Substitutions in a nanobody against a Bacillus XkdX family protein

The target is an XkdX family protein from Bacillus: MEWFKCIQYCYSWKAYNDEDVAKYVELGKITDIQYKEITGKEYPFPSDVPSGETDEPAGVELNKEG

The starting binder is a nanobody (VHH) of 124 residues: EVQLVESGGGLVQPGGSLRLSCAASGFSGFGEHVIGWVRRAPGKGEELVARILPFFGATSYADSVKGRFTISADISKNTAYLQMNSLRVEDTAVYYCAKAEFEDFYGELDFDYWGQGTLVTVSS

Computed backbone of the complex, before any changes:
Amino acid sequence: MEWFKCIQYCYSWKAYNDEDVAKYVELGKITDIQYKEITGKEYPFPSDVPSGETDEPAGVELNKEG
Amino acid sequence: EVQLVESGGGLVQPGGSLRLSCAASGFSGFGEHVIGWVRRAPGKGEELVARILPFFGATSYADSVKGRFTISADISKNTAYLQMNSLRVEDTAVYYCAKAEFEDFYGELDFDYWGQGTLVTVSS
């Protein structure tokens, strides 16, 4: 199955919009990198960020970068 | 073997209608392949008239036929259709059903399997 190619066609034909493409990332059929290749835009990840951004321990400056 | 068999061509007056069929066989996942209708008039190049990606519900048309032609598919029958309404003399051509295996990301379809074609003549 050529999910990336098929969804790319659908987007290029204007049959799918950005939200339609994003659903296939959520379903695990394409990656966020492929989303960017199709739409030209960054995939809108949920608020959940892997590196401690949502919870700041007391007394710690947030100077961690990726 | 991949086979595409067109039917439904014929002689029709301007303003008339025809419905073409393309029965596909010899490959799996019919709904996951781009099926297109390409026409060729004598002395002219090929024109991609319409295309469909049936499982994804996506269609696309040449500007020359928008609003007059409708492509559709019945996945359970491995069949694509082209409903041609309001036909004009310039629609006269051999119509080929074609299947794309893949395309470059720059949008050029590579149709790798073709039917034998069905002649549509629009003449008063």
């Amino acid at each position: 199955m050529e999910w990336f190619k098929c969804i790319q066609y659908c987007y290029s034909w204007k049959a799918y919009n950005d939200e339609d493409v994003a659903k296939y990332v959520e379903l695990g059929k394409i990656t966020d990198i492929q989303y960017k290749e199709i739409t030209g835009k960054e995939y809108p990840f949920p608020s959940d960020v892997p590196s401690g951004e949502t919870d700041e321990p007391a007394g710690v400056e947030l100077n961690k970068e990726g | 073997e991949v086979q595409l068999v067109e039917s439904g061509g014929g002689l029709v007056q301007p303003g008339g209608s025809l419905r073409l069929s393309c029965a596909a066989s010899g490959f799996s996942g019919f709904g996951e392949h781009v099926i297109g209708w390409v026409r060729r008039a004598p002395g002219k190049g090929e024109e991609l008239v319409a295309r469909i990606l049936p499982f994804f519900g996506a269609t696309s048309y040449a500007d020359s036929v928008k609003g007059r032609f409708t492509i559709s598919a019945d996945i359970s029958k491995n069949t694509a259709y082209l409903q041609m309404n309001s036909l004009r003399v310039e629609d006269t051509a051999v119509y080929y059903c074609a299947k794309a295996e893949f395309e470059d990301f720059y949008g050029e379809l590579d149709f790798d399997y073709w039917g034998q074609g069905t002649l549509v003549t629009v003449s008063s």

The site on the target is rich in aromatic residues. Trp3, Cys6, Tyr9, Cys10, Trp13 and Tyr24 lie in helices, while Met1 and Tyr16 lie in loops. The starting nanobody covers much of this surface with CDR2, one of its three binding loops. CDR1 reaches target Met1, Tyr9 and Trp13, and CDR3 meets target Tyr9.

Residues are numbered sequentially along each chain, without an antibody numbering scheme. All structures here are computer models, and every effect on binding is predicted from them rather than measured.

1. What does p.Arg51Tyr, in CDR2, do to the starting design? The modelled interface deteriorates sharply. Binder Arg51 rests against target Trp13, whereas the mutant cannot be placed on the target with confidence. Arginine is long and flexible, with a flat, charged tip that suits an aromatic face, and a rigid tyrosine ring probably cannot reproduce that fit. The starting design is kept.

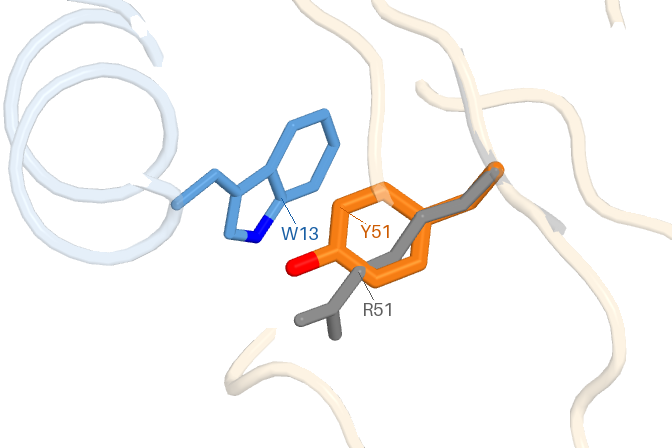
The p.Arg51Tyr mutant is laid onto the earlier pose beside target Trp13, with the old side chain gray, the new one orange and the target blue. Throughout, dashed lines are the polar contacts of just the one model drawn; only those that persist from model to model count as bonds in the text.

2. How does the design respond to p.Leu53Asp, also in CDR2? Its modelled interface deteriorates greatly, and the substitution is dropped. Binder Leu53 lies against target Cys6, Tyr9 and Trp13, but with aspartate no reliable complex emerges. A likely reason is that aspartate lacks leucine's shape and brings a charge that is costly to bury among largely nonpolar side chains.

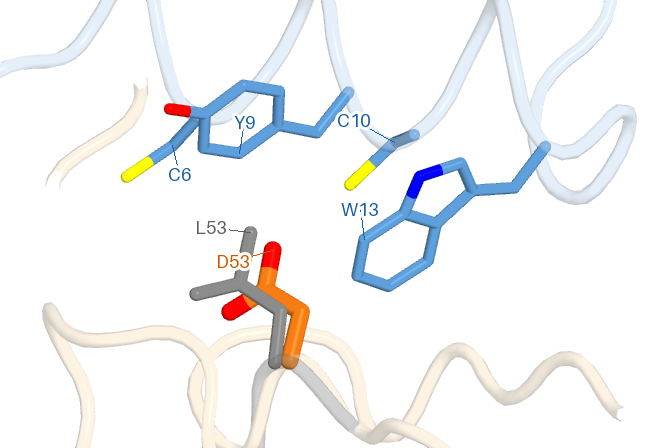
The p.Leu53Asp mutant is overlaid on the earlier pose, with target Cys6, Tyr9, Cys10 and Trp13.

3. What happens when p.Gly57Arg adds a long, charged side chain to CDR2? The modelled interface improves, making this mutant the best design so far. Neither glycine nor arginine holds a lasting contact with the target here, and binder Glu103 loses both its packing and its backbone hydrogen bond with target Tyr9. The contacts therefore do not explain the gain. Arg57 is carried forward.

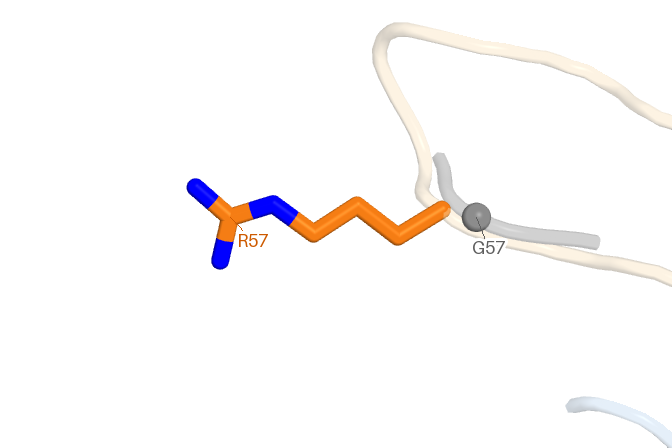
The p.Gly57Arg substitution is shown with no target residue near enough to draw.

4. How does the CDR2 pair p.Leu53Thr/p.Phe56Leu compare with the best design so far? The modelled interface deteriorates severely, so neither substitution is kept. Beforehand, binder Leu53 touches target Cys6 and Trp13. Binder Phe56 nestles among target Met1, Trp3, Cys6, Ile7, Cys10, Tyr16 and Tyr24, with a backbone hydrogen bond to Tyr16. The mutant has no dependable placement. Both new side chains are smaller and may leave gaps, but their effects cannot be separated here.

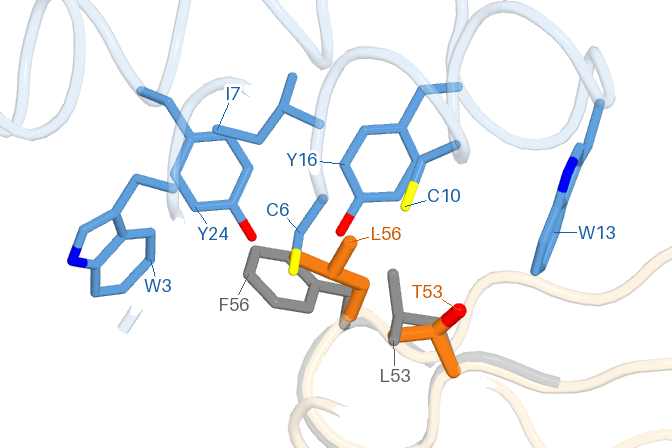
The p.Leu53Thr/p.Phe56Leu mutant is laid onto the earlier pose, among target residues including Trp3, Cys6, Trp13 and Tyr16.

5. What follows from p.Phe56Ile on its own? A large deterioration of the modelled interface follows, and Phe56 stays. The binder's ring occupies the cluster around target Trp3, Tyr16 and Tyr24, while the isoleucine mutant finds no convincing position. Since isoleucine is also hydrophobic, the size and flatness of the ring seem to matter as well.

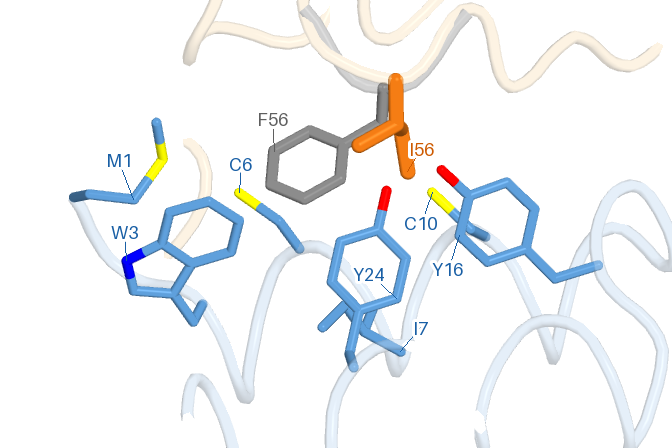
The p.Phe56Ile mutant is superposed on the earlier pose, with target Met1, Trp3, Cys6, Ile7, Cys10, Tyr16 and Tyr24.

6. What is the effect of p.Glu32Phe/p.Ala58Ile, spanning CDR1 and CDR2? The modelled interface deteriorates markedly, and the pair is set aside. Binder residue 32 trades target Met1 for Trp3 and Cys6. Binder residue 58 keeps target Cys10 but exchanges Trp13 for Ala15 and Tyr16. The nanobody shifts, so that its Phe102 gains target Cys10 and Trp13 and its Glu103 gains target Tyr9. Meanwhile its Val34 and Arg51 lose target Trp13, and its Leu53 loses target Cys6. Added bulk at either position may push the binder out of a better arrangement.

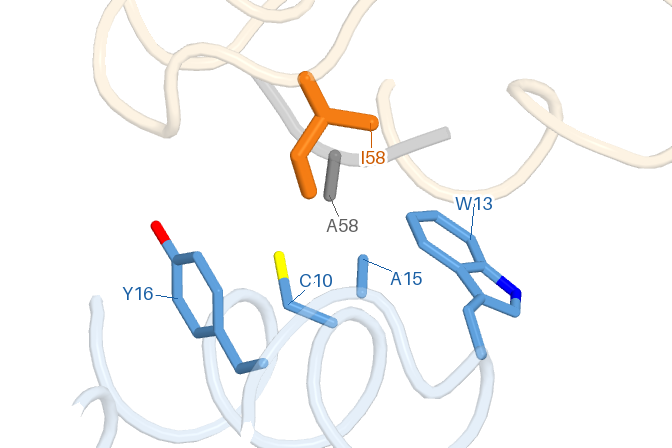
The p.Ala58Ile substitution appears with target Cys10, Trp13, Ala15 and Tyr16.

7. How does the single substitution p.Ala58Leu fare? The modelled interface deteriorates steeply, so alanine is retained. The methyl group of binder Ala58 fits against target Cys10 and Trp13, and with leucine the binding geometry becomes uncertain. This suggests that the two proteins approach too closely here to admit a large side chain.

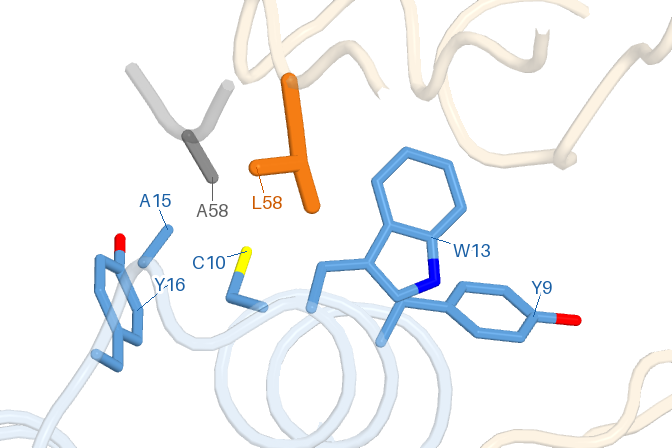
The p.Ala58Leu substitution is drawn with target Tyr9, Cys10, Trp13, Ala15 and Tyr16.

8. What comes of p.Leu53Ile, which exchanges leucine for its isomer? The modelled interface deteriorates by a wide margin, and leucine stays. Binder Leu53 contacts target Cys6 and Trp13, but no trustworthy arrangement is found for Ile53. Size and hydrophobicity hardly change, which points to shape: isoleucine branches closer to the backbone and may fit the target or the loop less well.

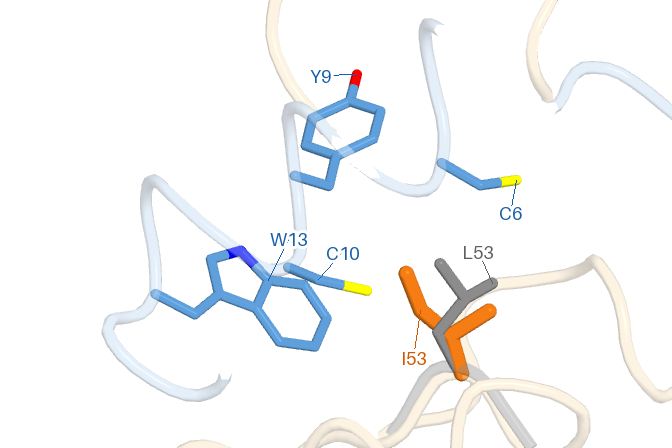
The p.Leu53Ile substitution is seen beside target Cys6, Tyr9, Cys10 and Trp13.

9. And what of an aromatic ring at that position, p.Leu53Tyr? Again the modelled interface deteriorates greatly, and the mutant is discarded. Leucine's packing against target Cys6 and Trp13 gives way to a poorly defined complex. Tyrosine may simply be too large. Together with the aspartate and isoleucine mutants, this implies a space closely matched to leucine.

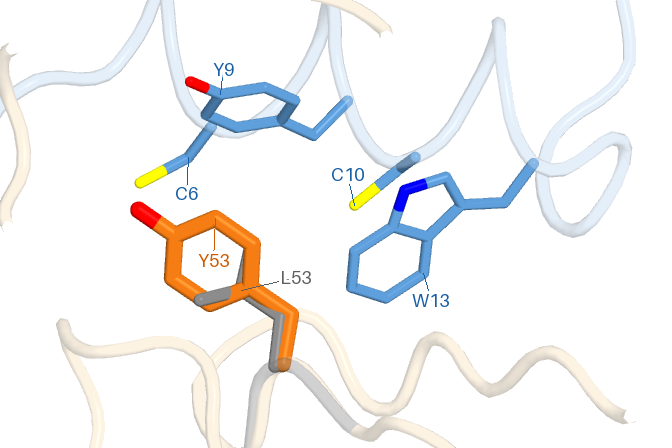
The p.Leu53Tyr mutant is overlaid on the earlier pose, with target Cys6, Tyr9, Cys10 and Trp13.

10. What does p.Phe102Val do in CDR3? It improves the modelled interface, and Val102 joins Arg57 in the best design so far. Valine touches target Lys5, Cys6 and Tyr9, just as phenylalanine does before the change. Binder Phe105 gains packing and a backbone hydrogen bond with target Tyr9, while binder Leu109 loses its contact with that residue. Binder Glu103 also comes near the like charge of target Glu2. The smaller side chain plausibly lets CDR3 settle differently, with a benefit that outweighs any repulsion.

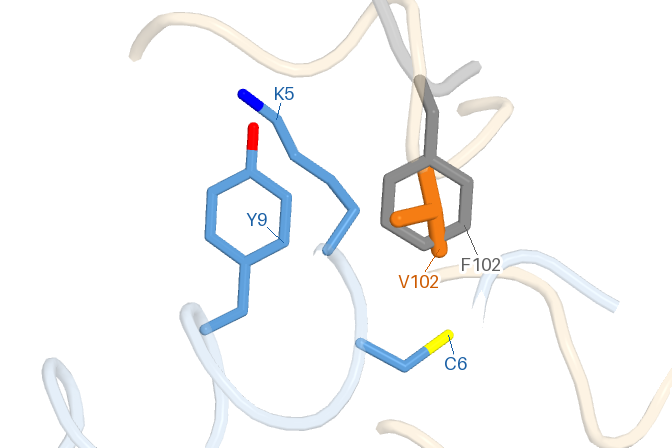
The p.Phe102Val substitution is shown with target Lys5, Cys6 and Tyr9.

11. How does this updated design take p.Ala58Tyr? Its modelled interface deteriorates severely, so Ala58 remains. Alanine sits against target Cys10 and Trp13, whereas the tyrosine mutant cannot be positioned reliably. A ring can in principle stack with tryptophan, but there appears to be no room for one here.

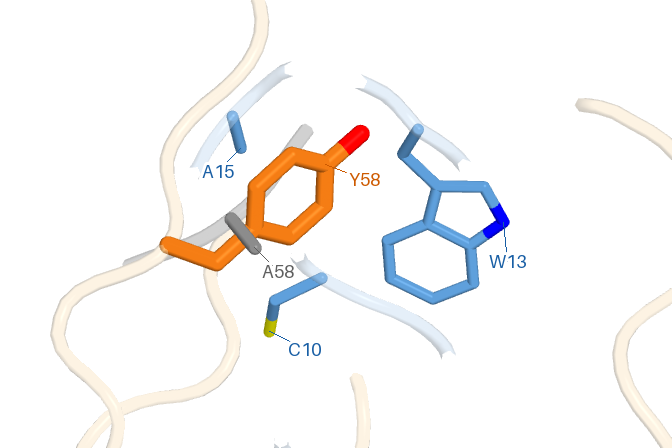
The p.Ala58Tyr substitution appears beside target Cys10, Trp13 and Ala15.

12. Where does p.Arg51Gln/p.Phe56Ala lead? The modelled interface deteriorates sharply, and both substitutions are dropped. Binder Arg51 normally covers target Trp13 and binder Phe56 fills the cluster around target Trp3 and Tyr16, but the mutant yields no credible complex. Loss of the ring could be enough, judging from p.Phe56Ile, although this pair isolates neither change.

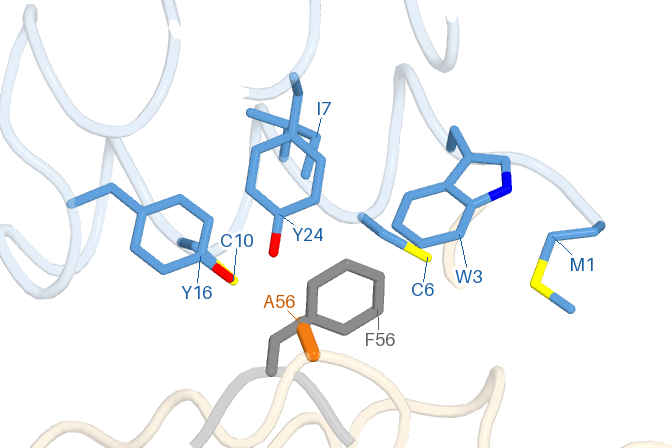
The p.Phe56Ala substitution is drawn among target Met1, Trp3, Cys6, Ile7, Cys10, Tyr16 and Tyr24.

13. What results from changing CDR2 and CDR3 together with p.Ala58Leu/p.Val102Tyr? The result is a large deterioration of the modelled interface, and neither is kept. Before the change, binder Ala58 meets target Cys10 and Trp13, and binder Val102 meets target Lys5, Cys6 and Tyr9. Afterwards the placement is too uncertain to assign contacts. Crowding at position 58 is a reasonable suspect, given mutant 7.

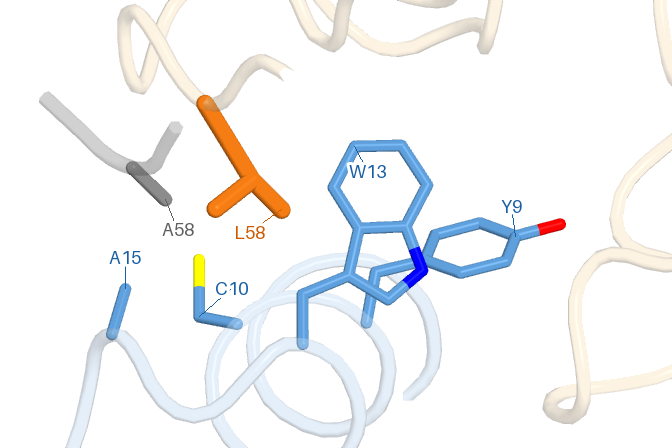
The p.Ala58Leu substitution of this pair is shown with target Tyr9, Cys10, Trp13 and Ala15.

14. What does p.Ala58Leu do when Val102 is left in place? The modelled interface still deteriorates greatly, and alanine is kept. Its contacts with target Cys10 and Trp13 again give way to an unsettled complex. Leucine is thus harmful with either phenylalanine or valine at binder position 102. It is sufficient to account for mutant 13, leaving the effect of Tyr102 unknown.

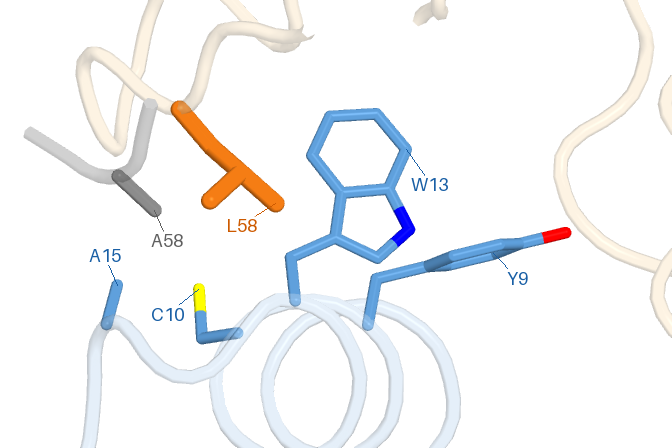
The lone p.Ala58Leu substitution is seen with target Tyr9, Cys10, Trp13 and Ala15.

15. How does p.Arg51Met, with a flexible but uncharged side chain, compare? The modelled interface deteriorates, though not drastically, and Arg51 stays. Methionine preserves the contact with target Trp13, but binder Val34 loses its own contact with that ring. Flexibility may be why methionine is tolerated better than tyrosine, while arginine's reach or charged tip seems to add something further.

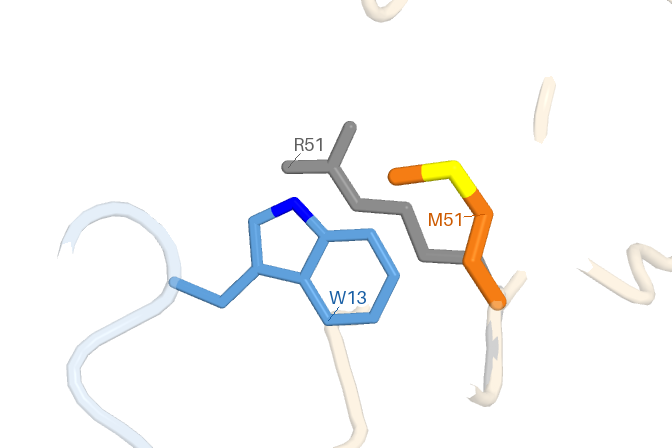
The p.Arg51Met substitution is drawn next to target Trp13.

16. What is the effect of placing two aspartates in CDR3 with p.Glu103Asp/p.Gly107Asp? The modelled interface improves, and both are carried forward. Binder Asp103 remains near the like charge of target Glu2 and now packs against that residue. Binder position 107 has no persistent target contact before or after, and binder Phe56 regains target Ile7. A small adjustment in packing may explain the gain, but neither substitution can be credited alone.

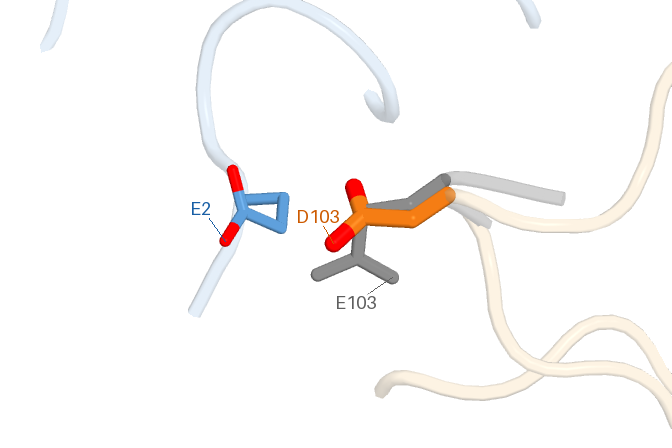
The p.Glu103Asp substitution is shown beside target Glu2.

The best design overall is mutant 16, which carries p.Gly57Arg/p.Phe102Val/p.Glu103Asp/p.Gly107Asp. Its interface is modelled with confidence and is greatly improved over the start.

Its sequence is: EVQLVESGGGLVQPGGSLRLSCAASGFSGFGEHVIGWVRRAPGKGEELVARILPFFRATSYADSVKGRFTISADISKNTAYLQMNSLRVEDTAVYYCAKAEVDDFYDELDFDYWGQGTLVTVSS

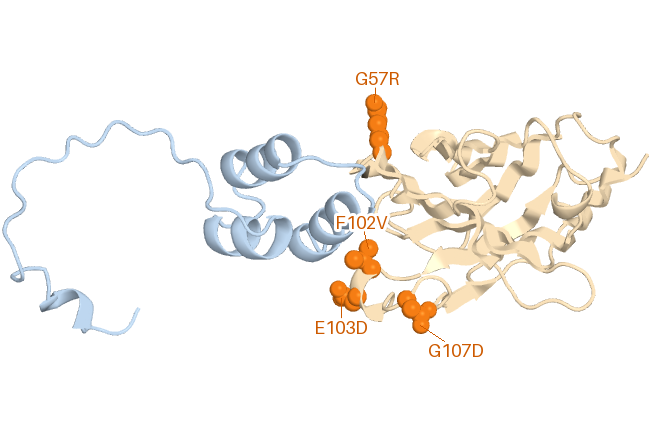
The whole final complex is shown with the target pale blue, the binder pale orange and the side chains that differ from the start as orange spheres.

For this target, the predictions favor a closely fitted CDR2. Binder position 56 calls for a ring such as phenylalanine, which fills the cluster of target Met1, Trp3, Cys6, Ile7, Cys10, Tyr16 and Tyr24 and makes a backbone hydrogen bond to Tyr16. Around target Trp13, they favor the binder's long, charged Arg51, the particular shape of Leu53 and the small Ala58, with Val34 and Ser60 alongside. Binder Glu32 and Phe55 cover the edge at target Met1.

In CDR3, the models prefer compact valine to phenylalanine at position 102, with binder Phe105 packed and hydrogen bonded against target Tyr9. They also favor the binder's Arg57 and its Asp103 and Asp107 together, for reasons the contacts leave unclear. The changes predicted to weaken binding, and so to avoid, are enlarging Ala58, removing the ring of Phe56, altering the shape or charge of Leu53, and replacing Arg51 with a neutral side chain.